Target, bacterial limonene-1,2-epoxide hydrolase: MSRTPIEIAETFFAHWTADRMEDGLAMLADDVLYDNVPFPDIVGRDGVRQFHVDFGFGKNFRAEFRVVNIAVSGNVVLSERVDVFFHSSGGTITLPVMGTLTIENGMITVWRDYFDPTDFERQLSLIKR

Starting minibinder: RRLYEVDFDDDNIDFYVLVAILMLHYYIKKYAGGETPEGFTREELEEELEELKEEYEEAKRRR

Structure prediction before any mutation:
């Protein structure tokens, strides 16, 4: 029984929320397009891993991808979320996100998130400042 | 002169440098051909971006 696109997306977000980065990464295609829309694209699972390691996952950051609403259009899952990033110092970043995940052959081929980059930066500036 | 001051001795350096690099990309794209709201030219931001990337990679190699 094949998983639906929504089931795949919810599993993906659950992995990140449970701080299981490698399980989340394993759901990405080798040549995934990772598109944080305000910022440059990253192509490839290895690039996505390195981005998150550099951000601090596995060290001093973890996240909860809190799904508010989710829908599907063909093989594209659309999600309204509130993403919360927890820093080990106790600080947090809370970021409203609208995202898309493209699912092909049971794998995520596009991971695209829309958000306010200046809001993200403003909250970051408060951590350990 | 720089928009982002980054302390390479900070234990959180990877996080702060990554965000600075991301925001420089964002501003360079958003204000193509003009100054940012902070009074920086695009050329100044491009120079800072390249310097910061080089300094970051150099710092990682010394670890």
């Amino acid at each position: 029984m094949s998983r639906t696109p929504i089931e795949i997306a919810e599993t993906f977000f659950a992995h990140w929320t449970a701080d299981r980065m490698e399980d989340g990464l394993a759901m990405l295609a080798d040549d995934v397009l990772y598109d944080n829309v305000p910022f440059p694209d990253i192509v490839g699972r290895d690039g996505v891993r390195q981005f998150h390691v550099d951000f601090g996952f596995g060290k001093n950051f973890r996240a909860e991808f809190r799904v508010v609403n989710i829908a599907v259009s063909g093989n594209v899952v659309l999600s309204e979320r509130v993403d919360v990033f927890f820093h080990s110092s106790g600080g947090t970043i809370t970021l409203p996100v609208m995202g898309t995940l493209t699912i092909e052959n049971g794998m995520i081929t596009v991971w695209r998130d829309y958000f306010d980059p200046t809001d993200f930066e403003r909250q970051l500036s408060l951590i350990k400042r | 002169r720089r928009l982002y001051e980054v302390d390479f001795d900070d234990d959180n350096i990877d996080f702060y440098v990554l965000v600075a690099i991301l925001m420089l990309h964002y501003y360079i794209k958003k204000y193509a051909g003009g100054e940012t709201p902070e009074g920086f030219t695009r050329e100044e931001l491009e120079e800072e971006l390249e310097e910061l990337k080089e300094e970051y990679e150099e710092a990682k190699r010394r670890r």

All structures and outcomes here were computed, and none was measured.

## Step 1: Phe15 and Met23

F15V with M23I was predicted to make a far looser binder than the starting design, which remained the incumbent. On the binder's first helix, Phe15 had packed against target Phe55, Phe61 and Leu124, and Met23 against target Phe39, Pro117, Thr118 and Glu121. The variant had no reliable pose. Shorter, β-branched side chains may not have reached these surfaces, though neither substitution was tested alone.

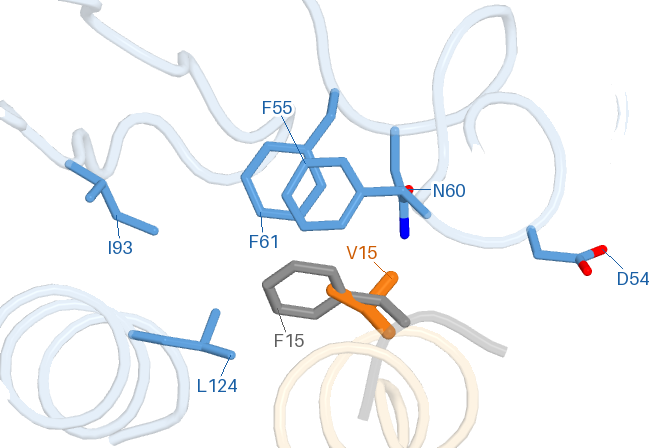
F15V near target Phe55, Phe61 and Leu124, with the old side chain gray, the new one orange and target residues blue. Only one of the repeated predictions is pictured each time, with dashes for its possible hydrogen bonds; the description keeps to bonds found in a majority of the models.

## Step 2: Asn12 and Leu18

For N12E with L18A, the predicted call was worse, and the pair was dropped. Binder Asn12, in a loop, had hydrogen-bonded to target Asn60 and His87, while helical Leu18 lay against target Phe51, Asp54 and Phe55. The variant could not be placed confidently. Glutamate may have been too long, or alanine too small to cover the aromatic rings.

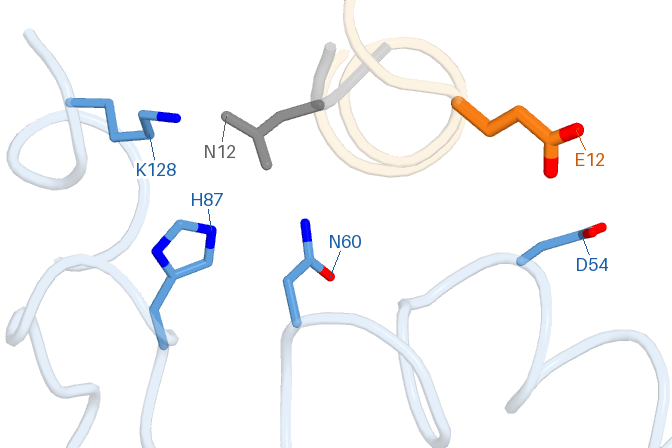
N12E, overlaid on the earlier pose, near target Asn60 and His87.

## Step 3: Tyr16 and Val19

The short version for Y16F with V19A: far worse predicted binding, so neither was kept. Binder Tyr16 had rested on target Leu124 and hydrogen-bonded to the backbone of target Ile127. Binder Val19 had touched target Phe120 and Leu124. No dependable pose emerged, and the lost hydroxyl, the lost nonpolar bulk or both could explain it.

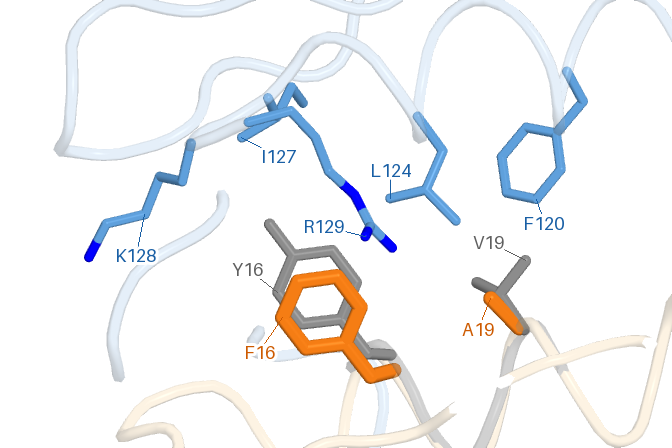
Y16F and V19A, overlaid on the earlier pose, near target Phe120, Leu124 and Ile127.

## Step 4: Tyr26

Y26V was expected to leave the binder far looser than the incumbent and was discarded. The binder's tyrosine had packed against target Pro38, Phe39 and Pro117, and without it the model found no convincing placement. Aromatic faces sit well against proline rings, and valine probably could not span this patch.

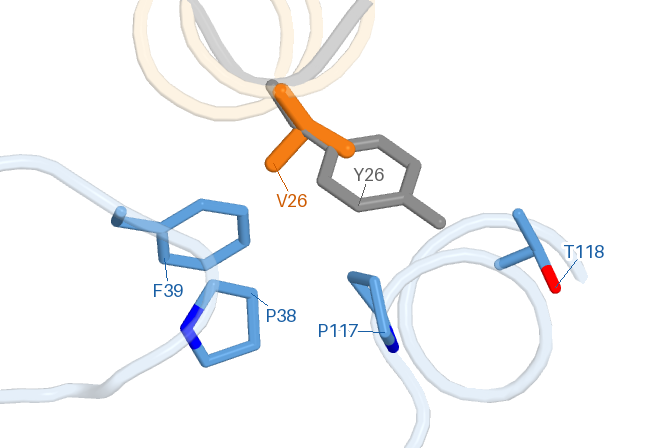
Y26V, overlaid on the earlier pose, near target Pro38, Phe39 and Pro117.

## Step 5: Asn12 and Val19

The predicted call on N12D with V19F was far better, and this variant became the incumbent. Binder Asp12 kept the hydrogen bond to target Asn60 and packed against it, but lacked the bond to His87. Binder Phe19 retained target Phe120 and Leu124 and also reached Glu121, plausibly filling space that valine had left open.

Elsewhere, binder Phe15 gained a backbone-to-backbone hydrogen bond with target Asp54, and binder Tyr27 a hydrogen bond to target Glu121. Contact with target Thr118 passed from binder Met23 to Tyr26. This step alone could not divide the credit between the substitutions.

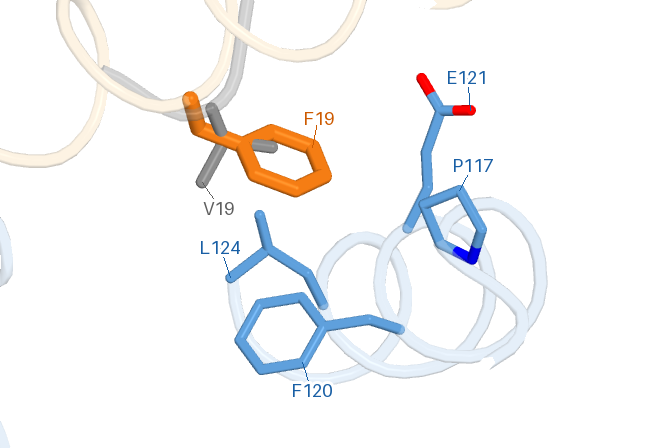
V19F near target Phe120, Glu121 and Leu124.

## Step 6: Tyr16

Y16D, in short, was predicted to improve binding, and it was carried into the new incumbent. Binder Tyr16, which by then lay against target Lys128, gave way to an aspartate that formed a salt bridge with target Arg129. An acid seemed to suit the target's basic C-terminal end better than a ring did.

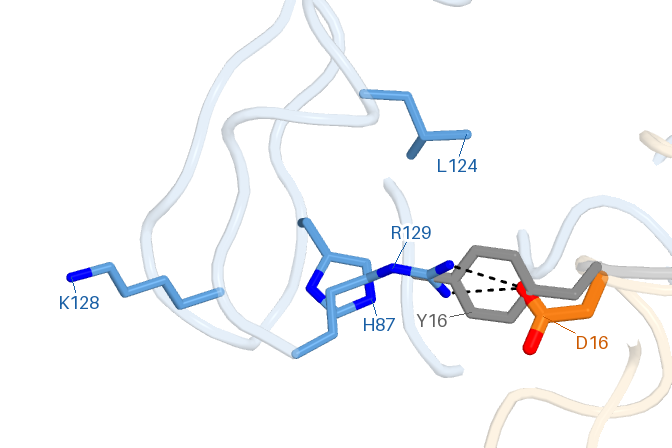
Y16D near target Lys128 and Arg129.

## Step 7: Asp14 and Lys60

D14A with K60V was predicted to make the binder looser, and the incumbent stood. Binder Asp14 had packed against target Asp54, which alanine only grazed. Binder position 60, on the second helix, had no lasting target contact as either residue, making position 14 the more probable cause.

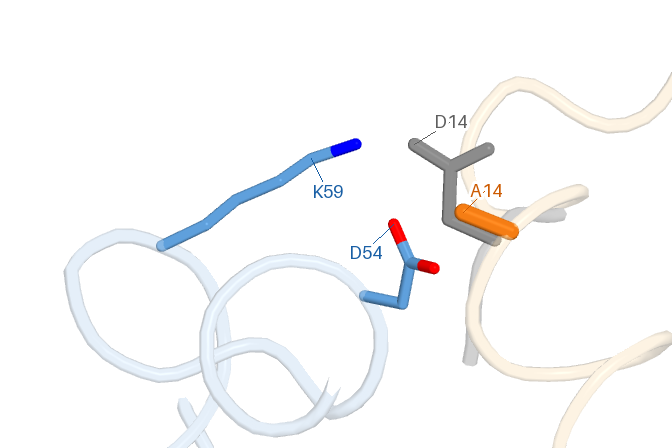
D14A near target Asp54 and Lys59.

## Step 8: Asp14

For D14A alone, the predicted call was worse, and it was not kept. Here the alanine still packed against target Asp54, and binder Tyr27 picked up target Thr118, so the contacts did not explain the decline. Aspartate often stabilizes the first turn of a helix, which may have been its role in the binder.

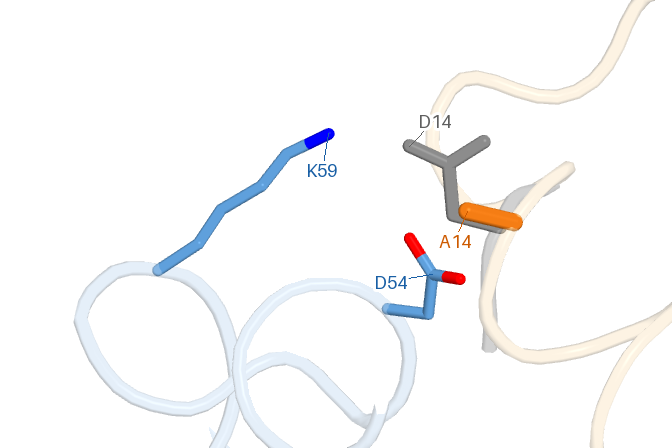
D14A near target Asp54 and Lys59.

## Step 9: Gly33

The short version for G33D: no predicted change in binding, so the incumbent stayed. Neither residue at this binder loop position engaged the target steadily. Binder Lys29 gained hydrogen bonds to the backbones of target Val37 and Pro38, and binder Tyr27 touched target Thr118, but these additions brought no predicted benefit.

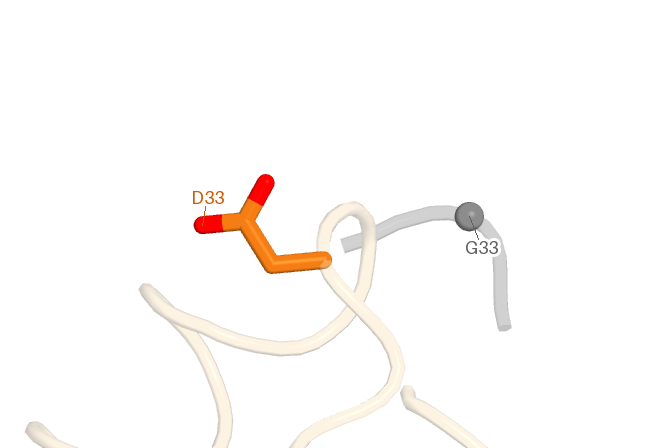
G33D, with the old binder overlaid on the new pose and no target residue close enough to draw.

## Step 10: Asp12

D12R was expected to produce a far looser binder and was rejected. In the incumbent, binder Asp12 hydrogen-bonded to target Asn60 and His87 and formed a salt bridge with target Arg129. The arginine variant had no trustworthy pose, presumably because it brought a long, positive side chain to a site already holding one.

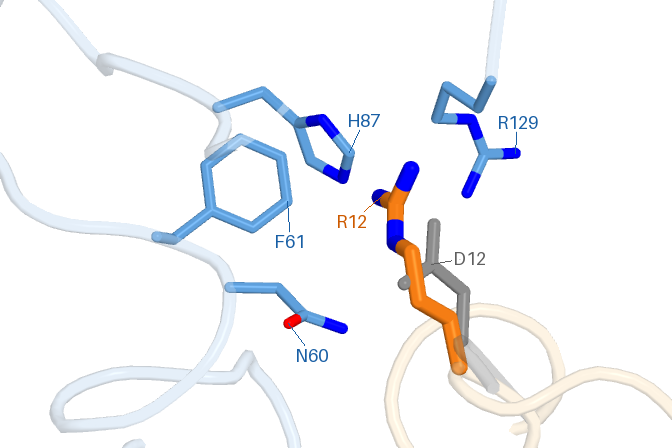
D12R, overlaid on the earlier pose, near target Asn60, His87 and Arg129.

## Step 11: Lys30 and Lys60

The predicted call on K30R with K60V was no difference, and neither was adopted. These binder positions, one on each helix, made no sustained target contact before or after. The result supported reading step 7 as an effect of D14A.

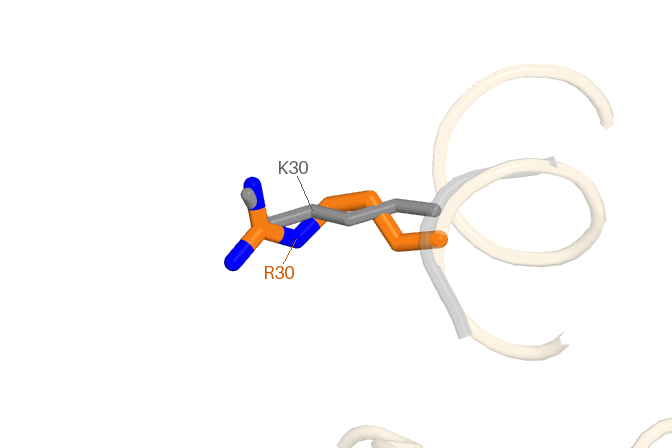
K30R, with no target residue close enough to draw.

## Step 12: Ile13 and Asp16

I13L with D16Y, in brief, was predicted to worsen binding, and the incumbent was retained. Binder position 13 held no steady contact either way. The restored Tyr16 lay against target Lys128 in place of the salt bridge to Arg129, and binder Asp12 also lost its links to target His87 and Arg129. Together with step 6, this suggested that Asp16 helped hold the arginine where both acids could reach it.

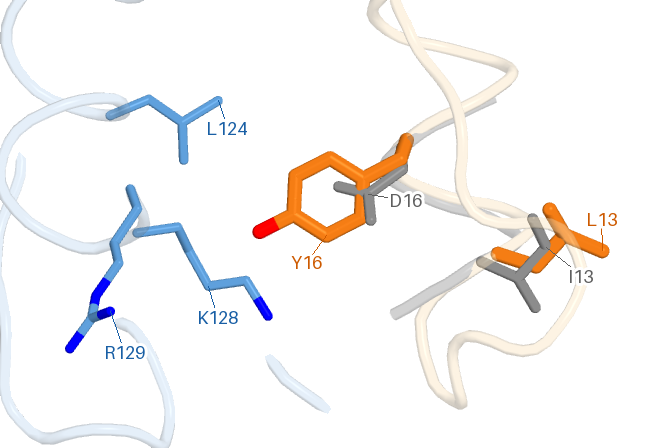
D16Y and I13L near target Leu124, Lys128 and Arg129.

## Step 13: Tyr4 and Met23

Y4K with M23I was predicted to make the binder far looser than the incumbent, and both were dropped. Binder Tyr4, in a loop, had packed against target Glu121 and hydrogen-bonded to it, whereas lysine formed a salt bridge there. Binder Ile23 kept target Pro117 and Glu121 but lost Phe39. The new charge pair apparently did not make up for the lost packing. M23I also featured in step 1, but was never isolated.

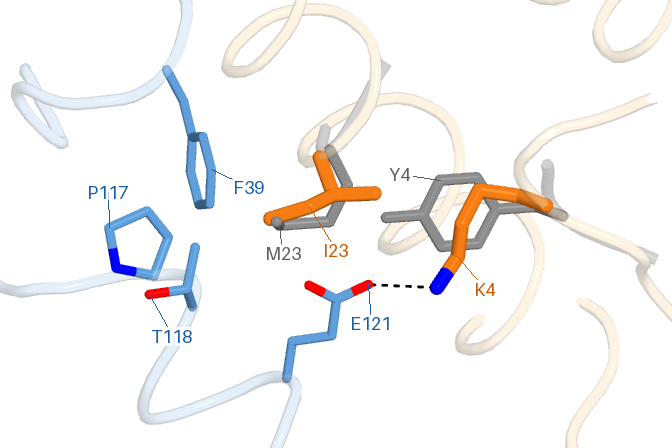
Y4K and M23I near target Phe39, Pro117 and Glu121.

## Step 14: Phe19

For F19V, the predicted call was far worse, so phenylalanine stayed. Binder Val19 touched only target Leu124, giving up Phe120 and Glu121. The hydrogen bonds from binder Asp12 to target His87 and from binder Tyr27 to target Glu121 also disappeared. This single reversal suggested that the ring helped seat the whole helix and supplied much of the gain in step 5.

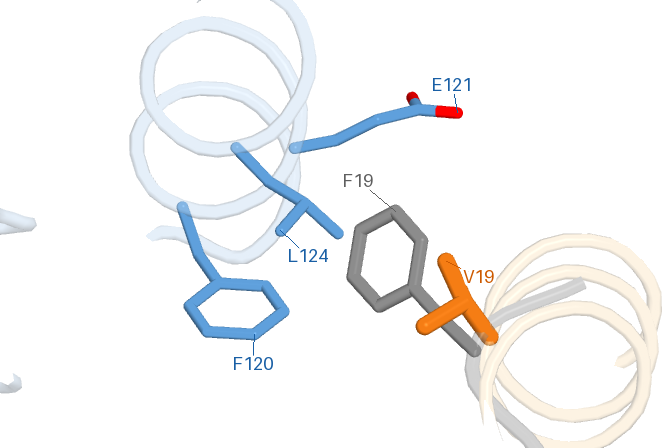
F19V near target Phe120, Glu121 and Leu124.

## Step 15: Leu22 and His25

The short version for L22I with H25A: far worse computed binding, and neither went forward. Binder Leu22 had packed against target Phe39 and Phe51, and binder His25 against target Pro40. The variant's placement was uncertain. Isoleucine's different branching may have spoiled the fit, or alanine may have left the proline uncovered.

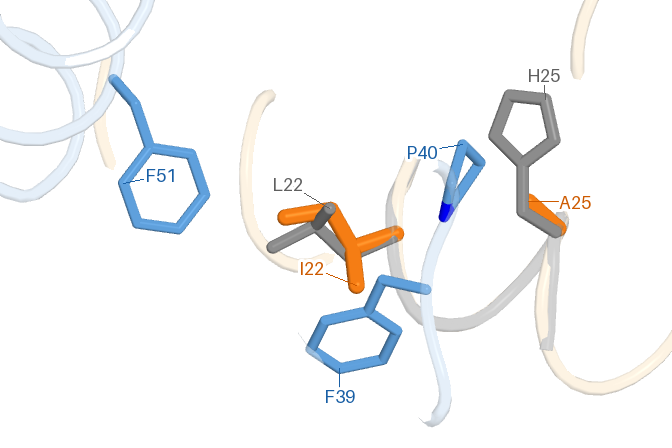
L22I and H25A, overlaid on the earlier pose, near target Phe39, Pro40 and Phe51.

## Step 16: Asp11 and Asp12

D11A with D12Y was expected to give a far looser binder, leaving the incumbent in place. Binder Asp11 had only brushed target Lys59 and Asn60, and alanine made no steady contact. Binder Tyr12 merely skimmed target Asn60, forfeiting the hydrogen bonds and the Arg129 salt bridge, and the pose shifted. Losing Asp12 was probably the greater cost, consistent with step 10.

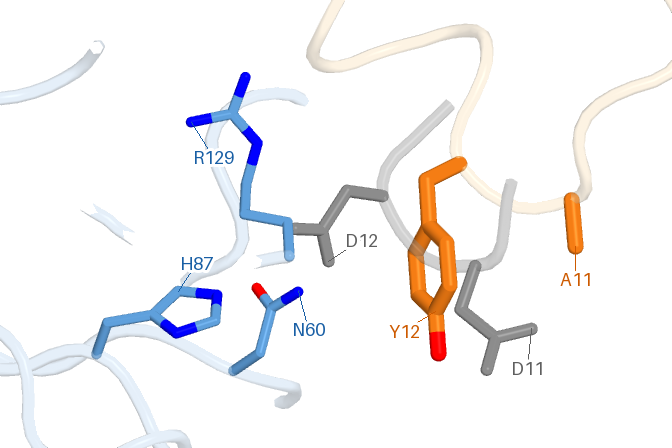
D11A and D12Y near target Asn60, His87 and Arg129.

## Step 17: Tyr4 and Leu18

The predicted call on Y4D with L18P was far worse, and the pair was discarded. No credible pose was found. Aspartate at binder position 4 would have faced the like charge of target Glu121. Proline at 18 would have strained the binder's helix and removed leucine's packing against target Phe51, Asp54 and Phe55. Either could have been enough.

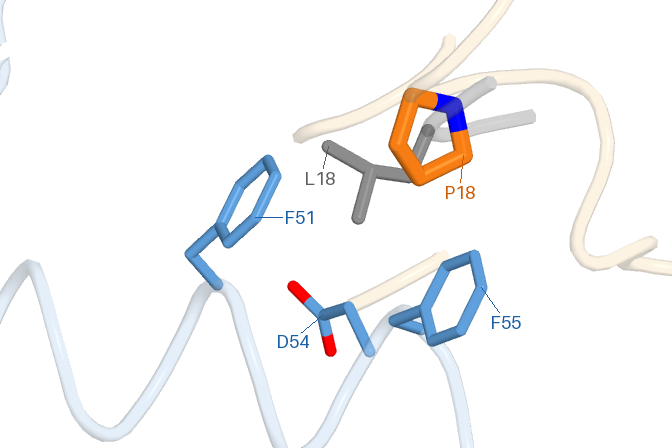
L18P near target Phe51, Asp54 and Phe55.

## What the target wants

The best design was the incumbent from step 6, carrying N12D, Y16D and V19F. It had a confidently modelled interface and was predicted to bind far better than the start.

Final minibinder: RRLYEVDFDDDDIDFDVLFAILMLHYYIKKYAGGETPEGFTREELEEELEELKEEYEEAKRRR

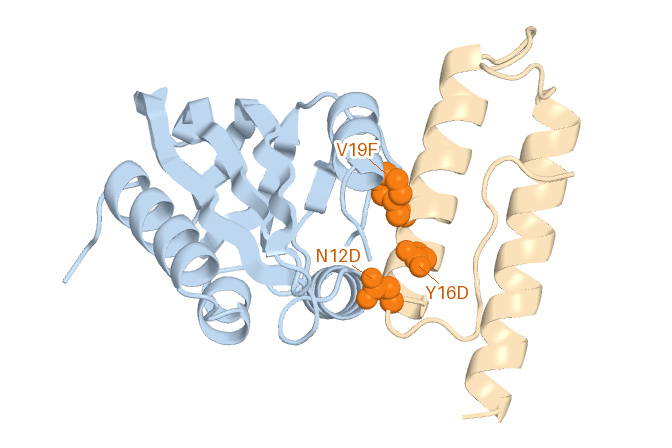
The whole final complex, with the target pale blue, the binder pale orange and side chains that differ from the start as orange spheres.

The predictions favored a large nonpolar face on the binder's first helix. The clearest cases were aromatic rings: Phe19 against target Phe120, Glu121 and Leu124, and Tyr26 against target Pro38, Phe39, Pro117 and Thr118. Binder Phe15, Leu18, Leu22, Met23 and His25 completed the cover over target Phe39, Pro40, Phe51, Phe55 and Phe61, though they were changed only in paired substitutions.

At the polar edges, the predictions favored short acids at binder positions 12 and 16, both paired with target Arg129, with Asp12 also bonding to target Asn60 and His87. Binder Asp14 was preferred over alanine, and binder Tyr4 and Tyr27 supplied hydrogen bonds to target Glu121.

The computed results argued against smaller or β-branched residues on the packing face, arginine or tyrosine at binder position 12, and probably proline within the helix. Substitutions at binder positions 30, 33 and 60, which made no steady target contact, offered no predicted gain.